# Fitting a minibinder to a Chryseobacterium tautomerase

A lone tryptophan marks the binding site on this tautomerase from Chryseobacterium. It sits in a loop near the target's first strand, which in turn lies beside a helix rich in nonpolar side chains.

The target sequence is: MPFIKVDVLREDLNREKKQQLIREISKAVTTVLNKDPHLTHIVINEIEDDNWGYAGEQVTVLKEQGFSTEKQ

The starting minibinder, 93 residues long, is: DEFAREMREGGGRPLGELTVSADGEEETFDIAMPGKPTPESALRFFDRFIPFVKREAASKYSPKFVELIEDFFRVAKDFIRDILEEKERRERQ

The binder's first strand pairs with the target's through backbone hydrogen bonds to target Phe3, Lys5 and Asp7, while its third helix lies along the target's helix. Each design below makes one swap in the incumbent, the best design so far. The structures and binding effects may be plausible, but all are computed and none is measured.

## 1. V75N

After V75N, does the binder hold the target more or less avidly? Far less avidly, the prediction suggests.

Val75, on the binder's third helix, rests against target Glu24. With asparagine there, no reliable bound arrangement emerges. Glutamate has a nonpolar stem beneath its charge, which valine probably suits better than a polar amide does. Asparagine is also a poor helix former.

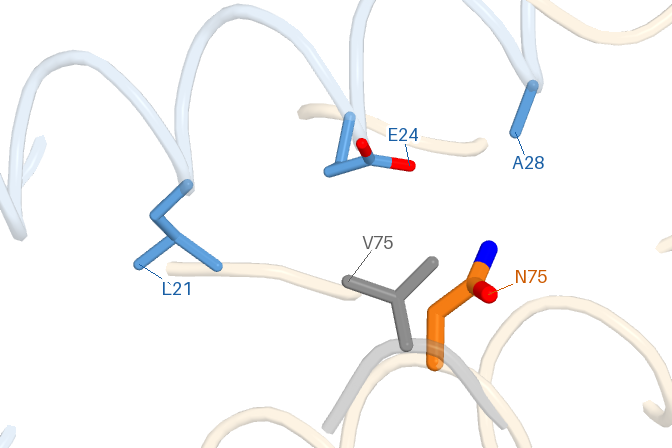
V75N laid onto the incumbent's pose, with the old side chain in gray, the new one in orange, and target Leu21, Glu24 and Ala28 in blue. Here and below, any dashes link polar atoms that lie close in one sampled model; some don't hold up in repeat predictions, and the text doesn't count them.

## 2. G16R

Is G16R an upgrade over the incumbent for binding? No, it is predicted to be a steep downgrade.

Gly16, in the binder's first strand, only grazes target Asp7, Val8 and Trp52. The arginine variant cannot be placed on the target with confidence. A long side chain may simply lack room where the two chains run close together.

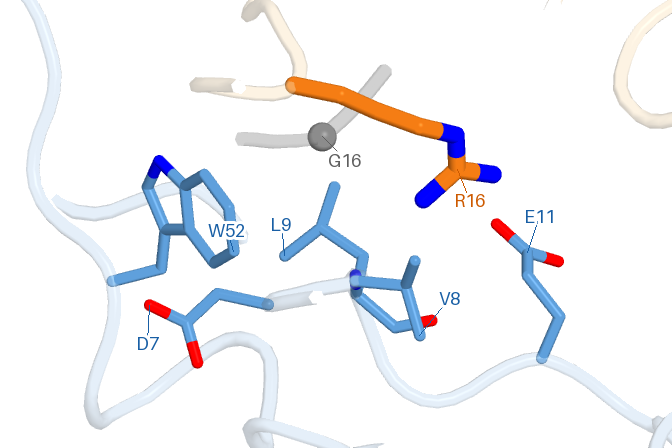
G16R beside target Asp7, Val8, Leu9, Glu11 and Trp52.

## 3. L68N

Does the L68N variant retain less affinity than the incumbent? Yes, it is expected to retain far less.

Leu68, on the binder's third helix, nestles among target Val29, Val32 and Leu33. After the swap, the binding geometry is uncertain. Asparagine is not much smaller than leucine, but these hydrocarbon side chains offer its amide no hydrogen bonds, so burying it is probably costly.

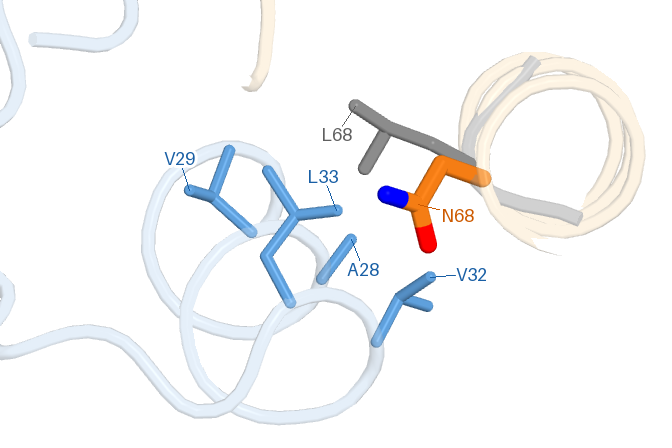
L68N overlaid on the incumbent's pose, with target Ala28, Val29, Val32 and Leu33.

## 4. T19D

What is the net effect of T19D on binding? The computed effect is a large loss.

Binder Thr19 pairs its backbone with that of target Lys5 and also leans against that residue. Aspartate might seem a natural partner for lysine, yet the variant has no dependable pose. Threonine favors strands and aspartate does not, so weakened strand pairing may outweigh any charge attraction.

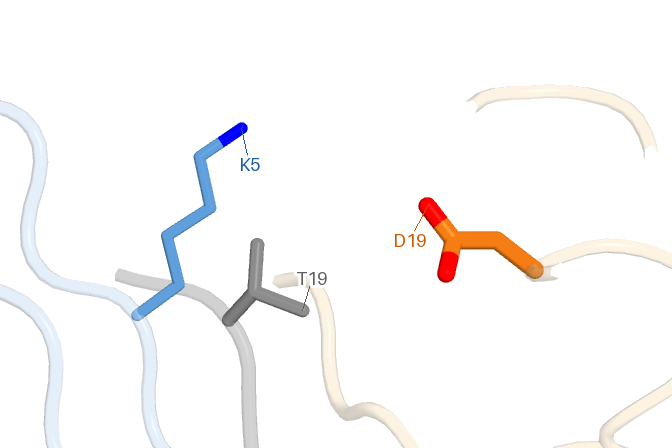
T19D overlaid on the incumbent's pose, next to target Lys5.

## 5. G16N

Does G16N sacrifice binding strength? Yes, a great deal of predicted strength is lost.

The light contact of binder Gly16 with target Asp7, Val8 and Trp52 again gives way to an unresolved complex. Since modest, neutral asparagine fails as arginine does, charge and length alone are unlikely causes. The position may need glycine's tiny size or its backbone freedom.

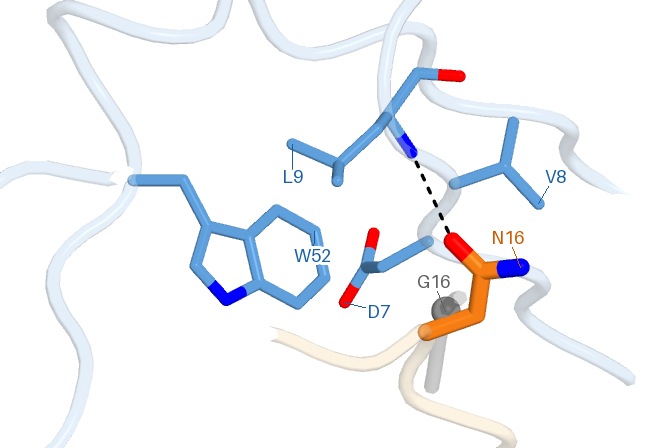
G16N beside target Asp7, Val8, Leu9 and Trp52.

## 6. D23R

With D23R, does the binder bind more or less avidly? Much less avidly, according to the prediction.

Asp23, in the loop after the binder's first strand, forms a salt bridge with target Lys35. Arginine reverses the charge, and no convincing complex results. The likely reason is that an attraction becomes a repulsion.

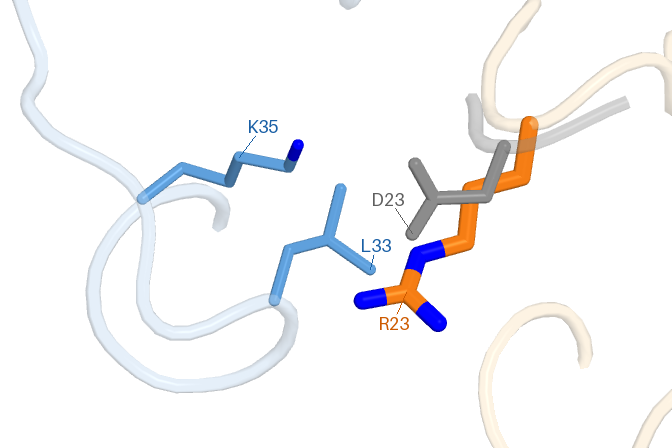
D23R with target Leu33 and Lys35.

## 7. D30L

Is D30L an upgrade for binding? Yes, it is a large predicted upgrade, and this design becomes the incumbent.

Asp30, on the binder's second strand, has no lasting contact with the target, whereas leucine settles against target Trp52. A broad aromatic ring plausibly suits a nonpolar neighbor better than a carboxylate that prefers water.

Elsewhere, binder Arg13 gains packing against target Phe67 and a salt bridge to Glu70, and binder Pro14 meets target Leu9. The whole region may be seating more snugly.

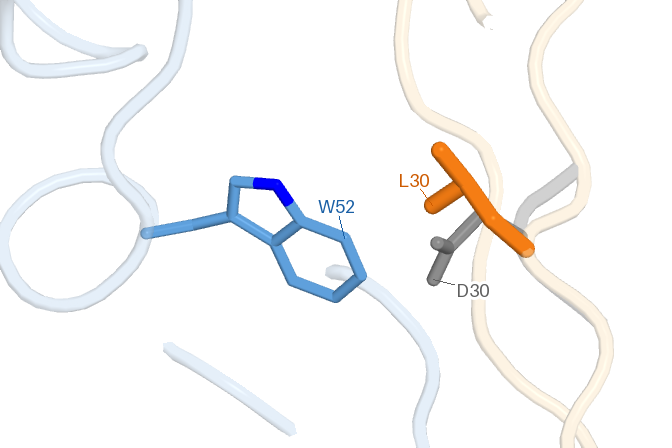
D30L next to target Trp52.

## 8. G12M

Does the G12M variant keep less affinity than the incumbent? Yes, its modelled affinity is lower.

This binder loop position makes a backbone hydrogen bond to target Tyr54 with either residue. Methionine adds no contact, while binder Leu30 parts from target Trp52 and binder Ile83 from target Glu11. Replacing a flexible glycine may reshape the loop and shift the binder.

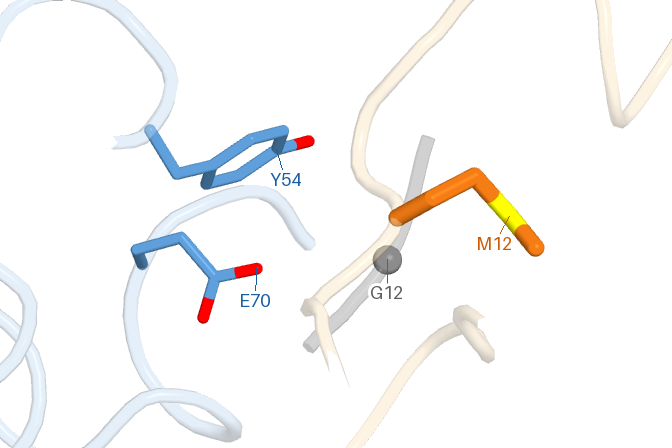
G12M with target Tyr54 and Glu70.

## 9. T19G

What does T19G do to binding overall? It brings a heavy net loss in predicted binding.

The incumbent's Thr19 shares backbone hydrogen bonding with target Lys5. Glycine could in principle do the same, but the variant finds no trustworthy placement. Glycine and aspartate are both poor strand formers, which suggests that threonine helps hold the backbone extended for pairing.

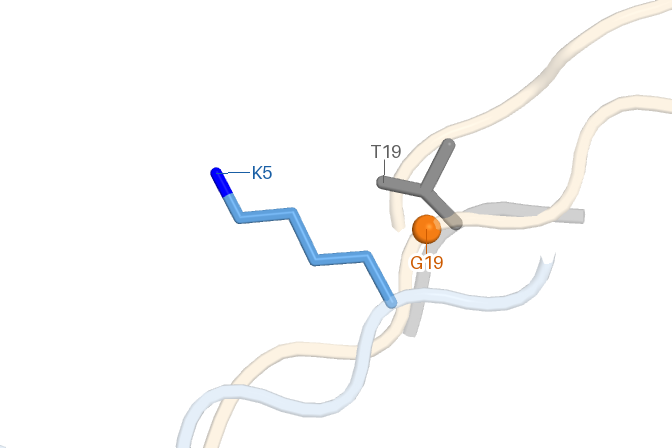
T19G next to target Lys5.

## 10. F65I

Does F65I give up binding strength? Yes, the computed strength falls sharply.

Phe65, on the binder's third helix, has no consistent contact with the target, yet isoleucine leaves the bound pose in doubt. The contacts do not explain this. One possibility is that the ring supports the binder's own fold.

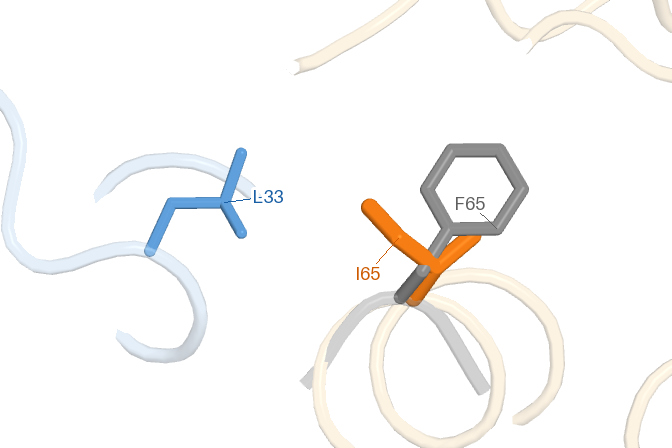
F65I with target Leu33.

## 11. D23E

After D23E, is binding more or less avid? Apparently neither, as predicted binding looks unchanged, and the incumbent keeps Asp23.

Glutamate in this binder loop preserves the salt bridge to target Lys35 and also reaches target Leu33, to no evident benefit. Set beside D23R, this suggests that the negative charge matters more than the length of the side chain carrying it.

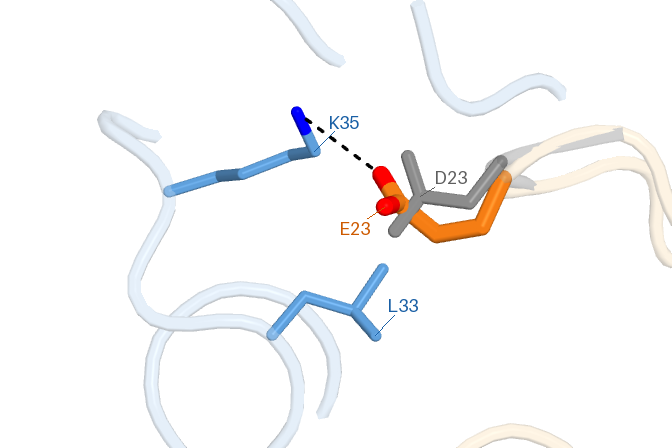
D23E with target Leu33 and Lys35.

## 12. E17T

Is E17T an upgrade over the incumbent? Yes, binding is predicted to improve, and the swap is carried forward.

Glu17, in the binder's first strand, pairs with the backbone of target Asp7 but brings its own negative charge close to that acid. Threonine keeps the pairing and packing, adds a hydrogen bond to Asp7 and touches target Trp52. Relief from repulsion, the new contacts and threonine's preference for strands could all contribute.

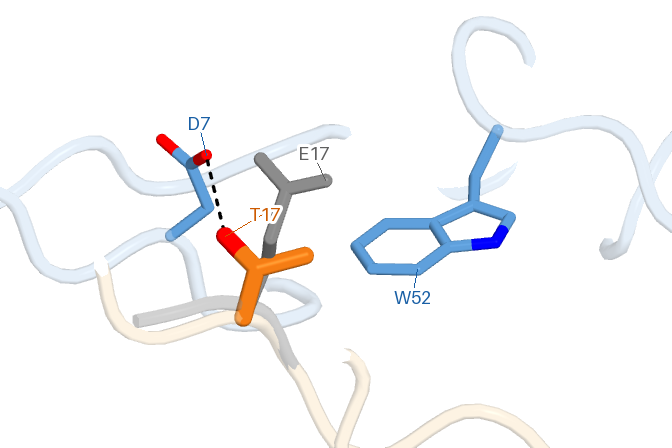
E17T beside target Asp7 and Trp52.

## 13. T17F

Does the T17F variant retain less affinity? Yes, it is expected to hold less than the incumbent.

Binder Phe17 still pairs with target Asp7 and lies against both Asp7 and Trp52, but it lacks threonine's hydrogen-bonding hydroxyl. Binder Pro14 also loses target Leu9, and binder Leu30 loses Trp52. The bulky ring may be displacing its neighbors.

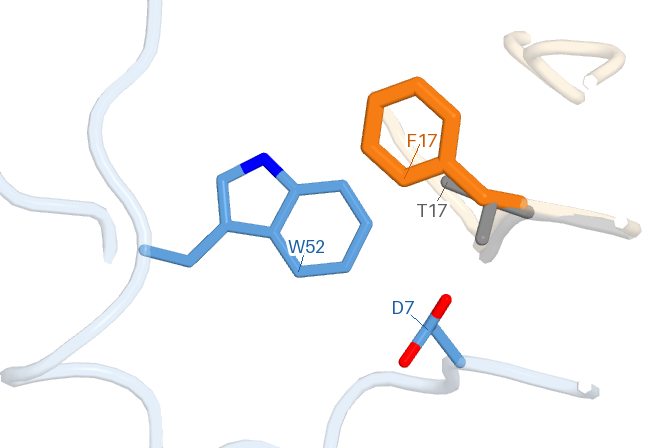
T17F beside target Asp7 and Trp52.

## 14. D82G

What is the net effect of making D82G in the incumbent? Essentially no change in binding is predicted, and the swap is not kept.

Asp82, on the binder's third helix, forms a salt bridge with target Lys17, and glycine leaves no stable contact in its place. This bridge seems dispensable, perhaps because water competes well for both charges.

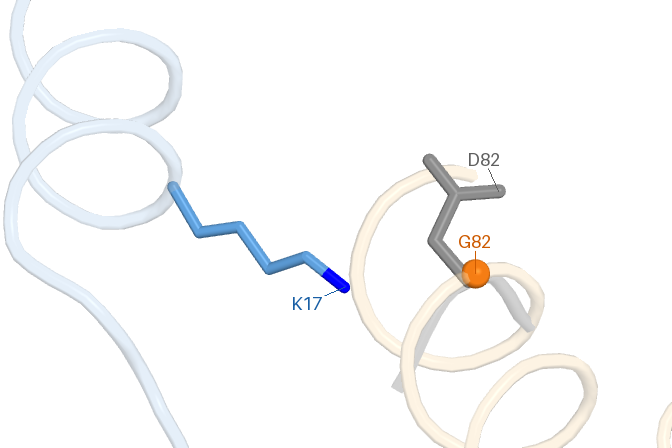
D82G next to target Lys17.

## 15. V20W

Does V20W sacrifice binding strength? Yes, the modelled sacrifice is large.

Val20, in the binder's first strand, just brushes target Phe3. Tryptophan reaches target Pro2, Ile4 and Leu33, but contacts disappear further along the strand. Binder Pro14 and Leu15 lose their respective packing and backbone pairing with target Leu9, and binder Thr17 stops packing against target Asp7. The large ring probably wedges the strands apart.

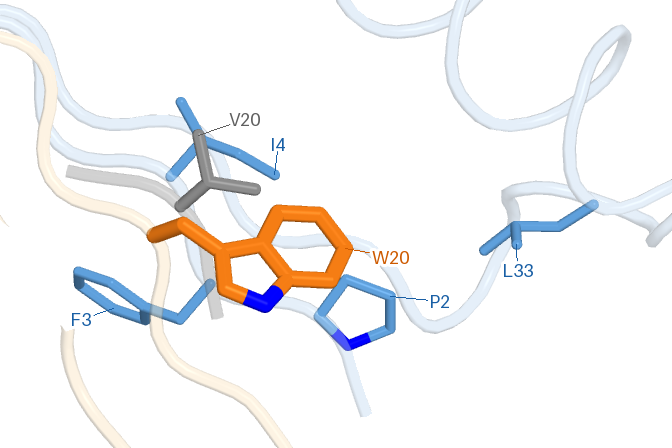
V20W among target Pro2, Phe3, Ile4 and Leu33.

## 16. R55K

Following R55K, does the binder grip more or less avidly? Neither, by the prediction, so the incumbent stays.

Position 55 lies on the binder's second helix, where neither arginine nor lysine steadily engages the target. A swap that preserves charge away from the interface presumably has little to disturb.

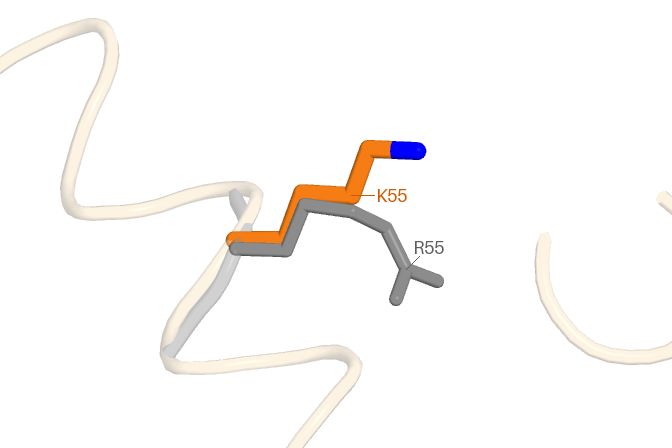
R55K, with no target residue near enough to be drawn.

## 17. L15D

Is L15D an upgrade for binding? No, it is a predicted downgrade.

Both residues at this spot in the binder's first strand pair with the backbone of target Leu9. The losses lie elsewhere, as binder Thr17, Leu30 and Ile83 stop packing against target Asp7, Trp52 and Glu11, respectively. Leucine may brace the binder's local structure in a way that a short, charged side chain cannot.

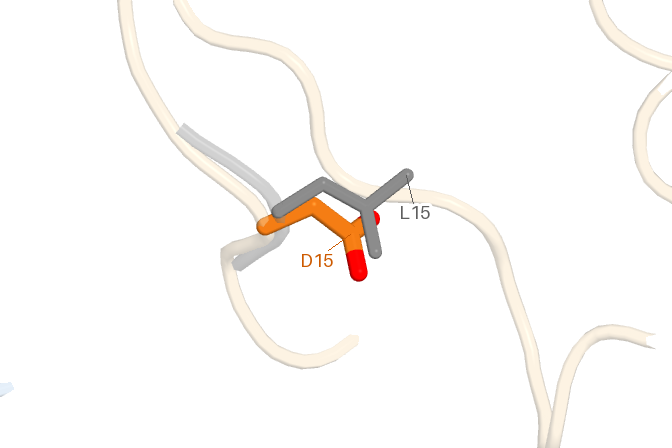
L15D, with no target residue close enough to appear.

## 18. T17H

Does the T17H variant hold less affinity than the incumbent? Yes, its computed affinity is far lower.

Binder His17 keeps threonine's hydrogen bonding and packing with target Asp7 but no longer touches target Trp52. Binder Leu30 also leaves Trp52, and binder Pro14 and Leu15 disengage from target Leu9. A hydrogen bond to Asp7 is evidently not enough. Taken with T17F, this suggests that rings fit here less well than compact threonine.

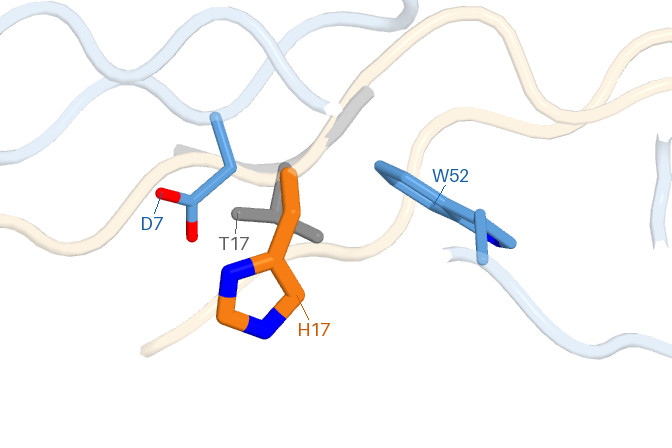
T17H beside target Asp7 and Trp52.

## 19. F72I

What is the net effect of F72I on binding? A net gain is predicted, and this design becomes the incumbent.

Phe72, on the binder's third helix, contacts target Ile4, Ile25, Ala28 and Val29. Isoleucine keeps only Ile4 and Ile25, but new packing appears around it: binder Val20 meets target Ile4, binder Ser21 meets target Phe3, and binder Asp71 meets target Val32. A smaller side chain that is still nonpolar may let both strand and helix settle closer.

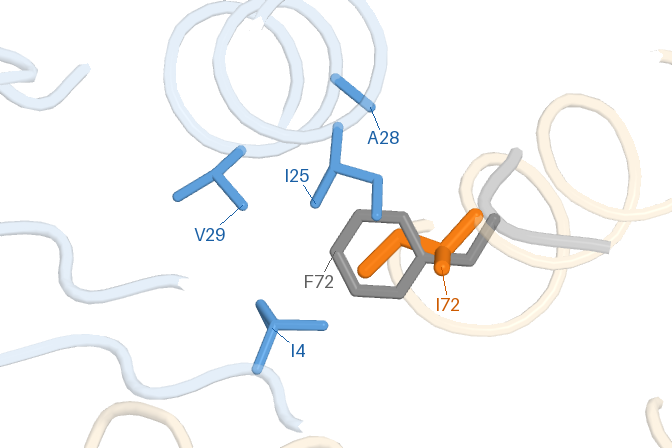
F72I among target Ile4, Ile25, Ala28 and Val29.

## What this target wants from a binder

The best design overall carries D30L, E17T and F72I, and it is predicted to bind far better than the start.

Its sequence is: DEFAREMREGGGRPLGTLTVSADGEEETFLIAMPGKPTPESALRFFDRFIPFVKREAASKYSPKFVELIEDIFRVAKDFIRDILEEKERRERQ

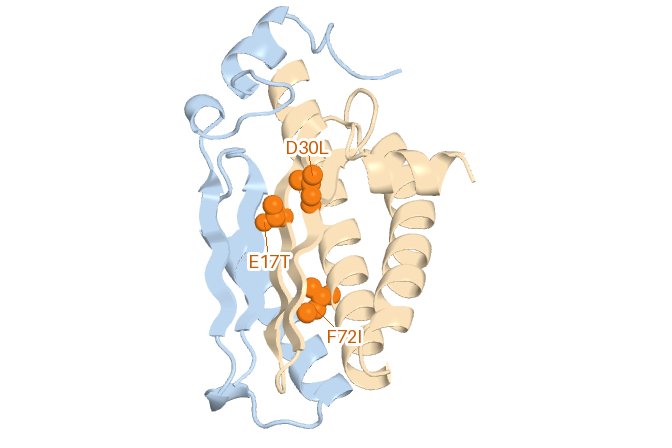
The whole final complex, with the target in pale blue, the binder in pale orange and the side chains that differ from the start as orange spheres.

The predictions favor a binder strand whose positions 15, 17, 19 and 21 pair with the backbone of target Leu9, Asp7, Lys5 and Phe3. Side chains matter even here. Of those compared, the binder does best with leucine at 15, glycine at 16, threonine at 17 and 19, and valine at 20, along with glycine at 12 in the preceding loop.

Around target Trp52, they favor nonpolar packing from binder Leu30, joined by Pro14 and Thr17. Several weaker designs lose the contact between Leu30 and that tryptophan, so it is worth checking after swaps elsewhere.

Along the target's helix, they favor nonpolar binder residues: Leu68, Val75, and isoleucine over phenylalanine at 72. Binder Phe79 and Ile83 extend this surface, though no swap tests them. Either acid at binder position 23 suits target Lys35, whereas the salt bridge to target Lys17 appears optional.

The predictions argue against asparagine at binder positions 68 and 75, rings at 17 and 20, poor strand formers at 15 and 19, and a positive charge at 23. They also favor keeping binder Gly16 and Phe65, since a residue that hardly meets the target can still be costly to replace.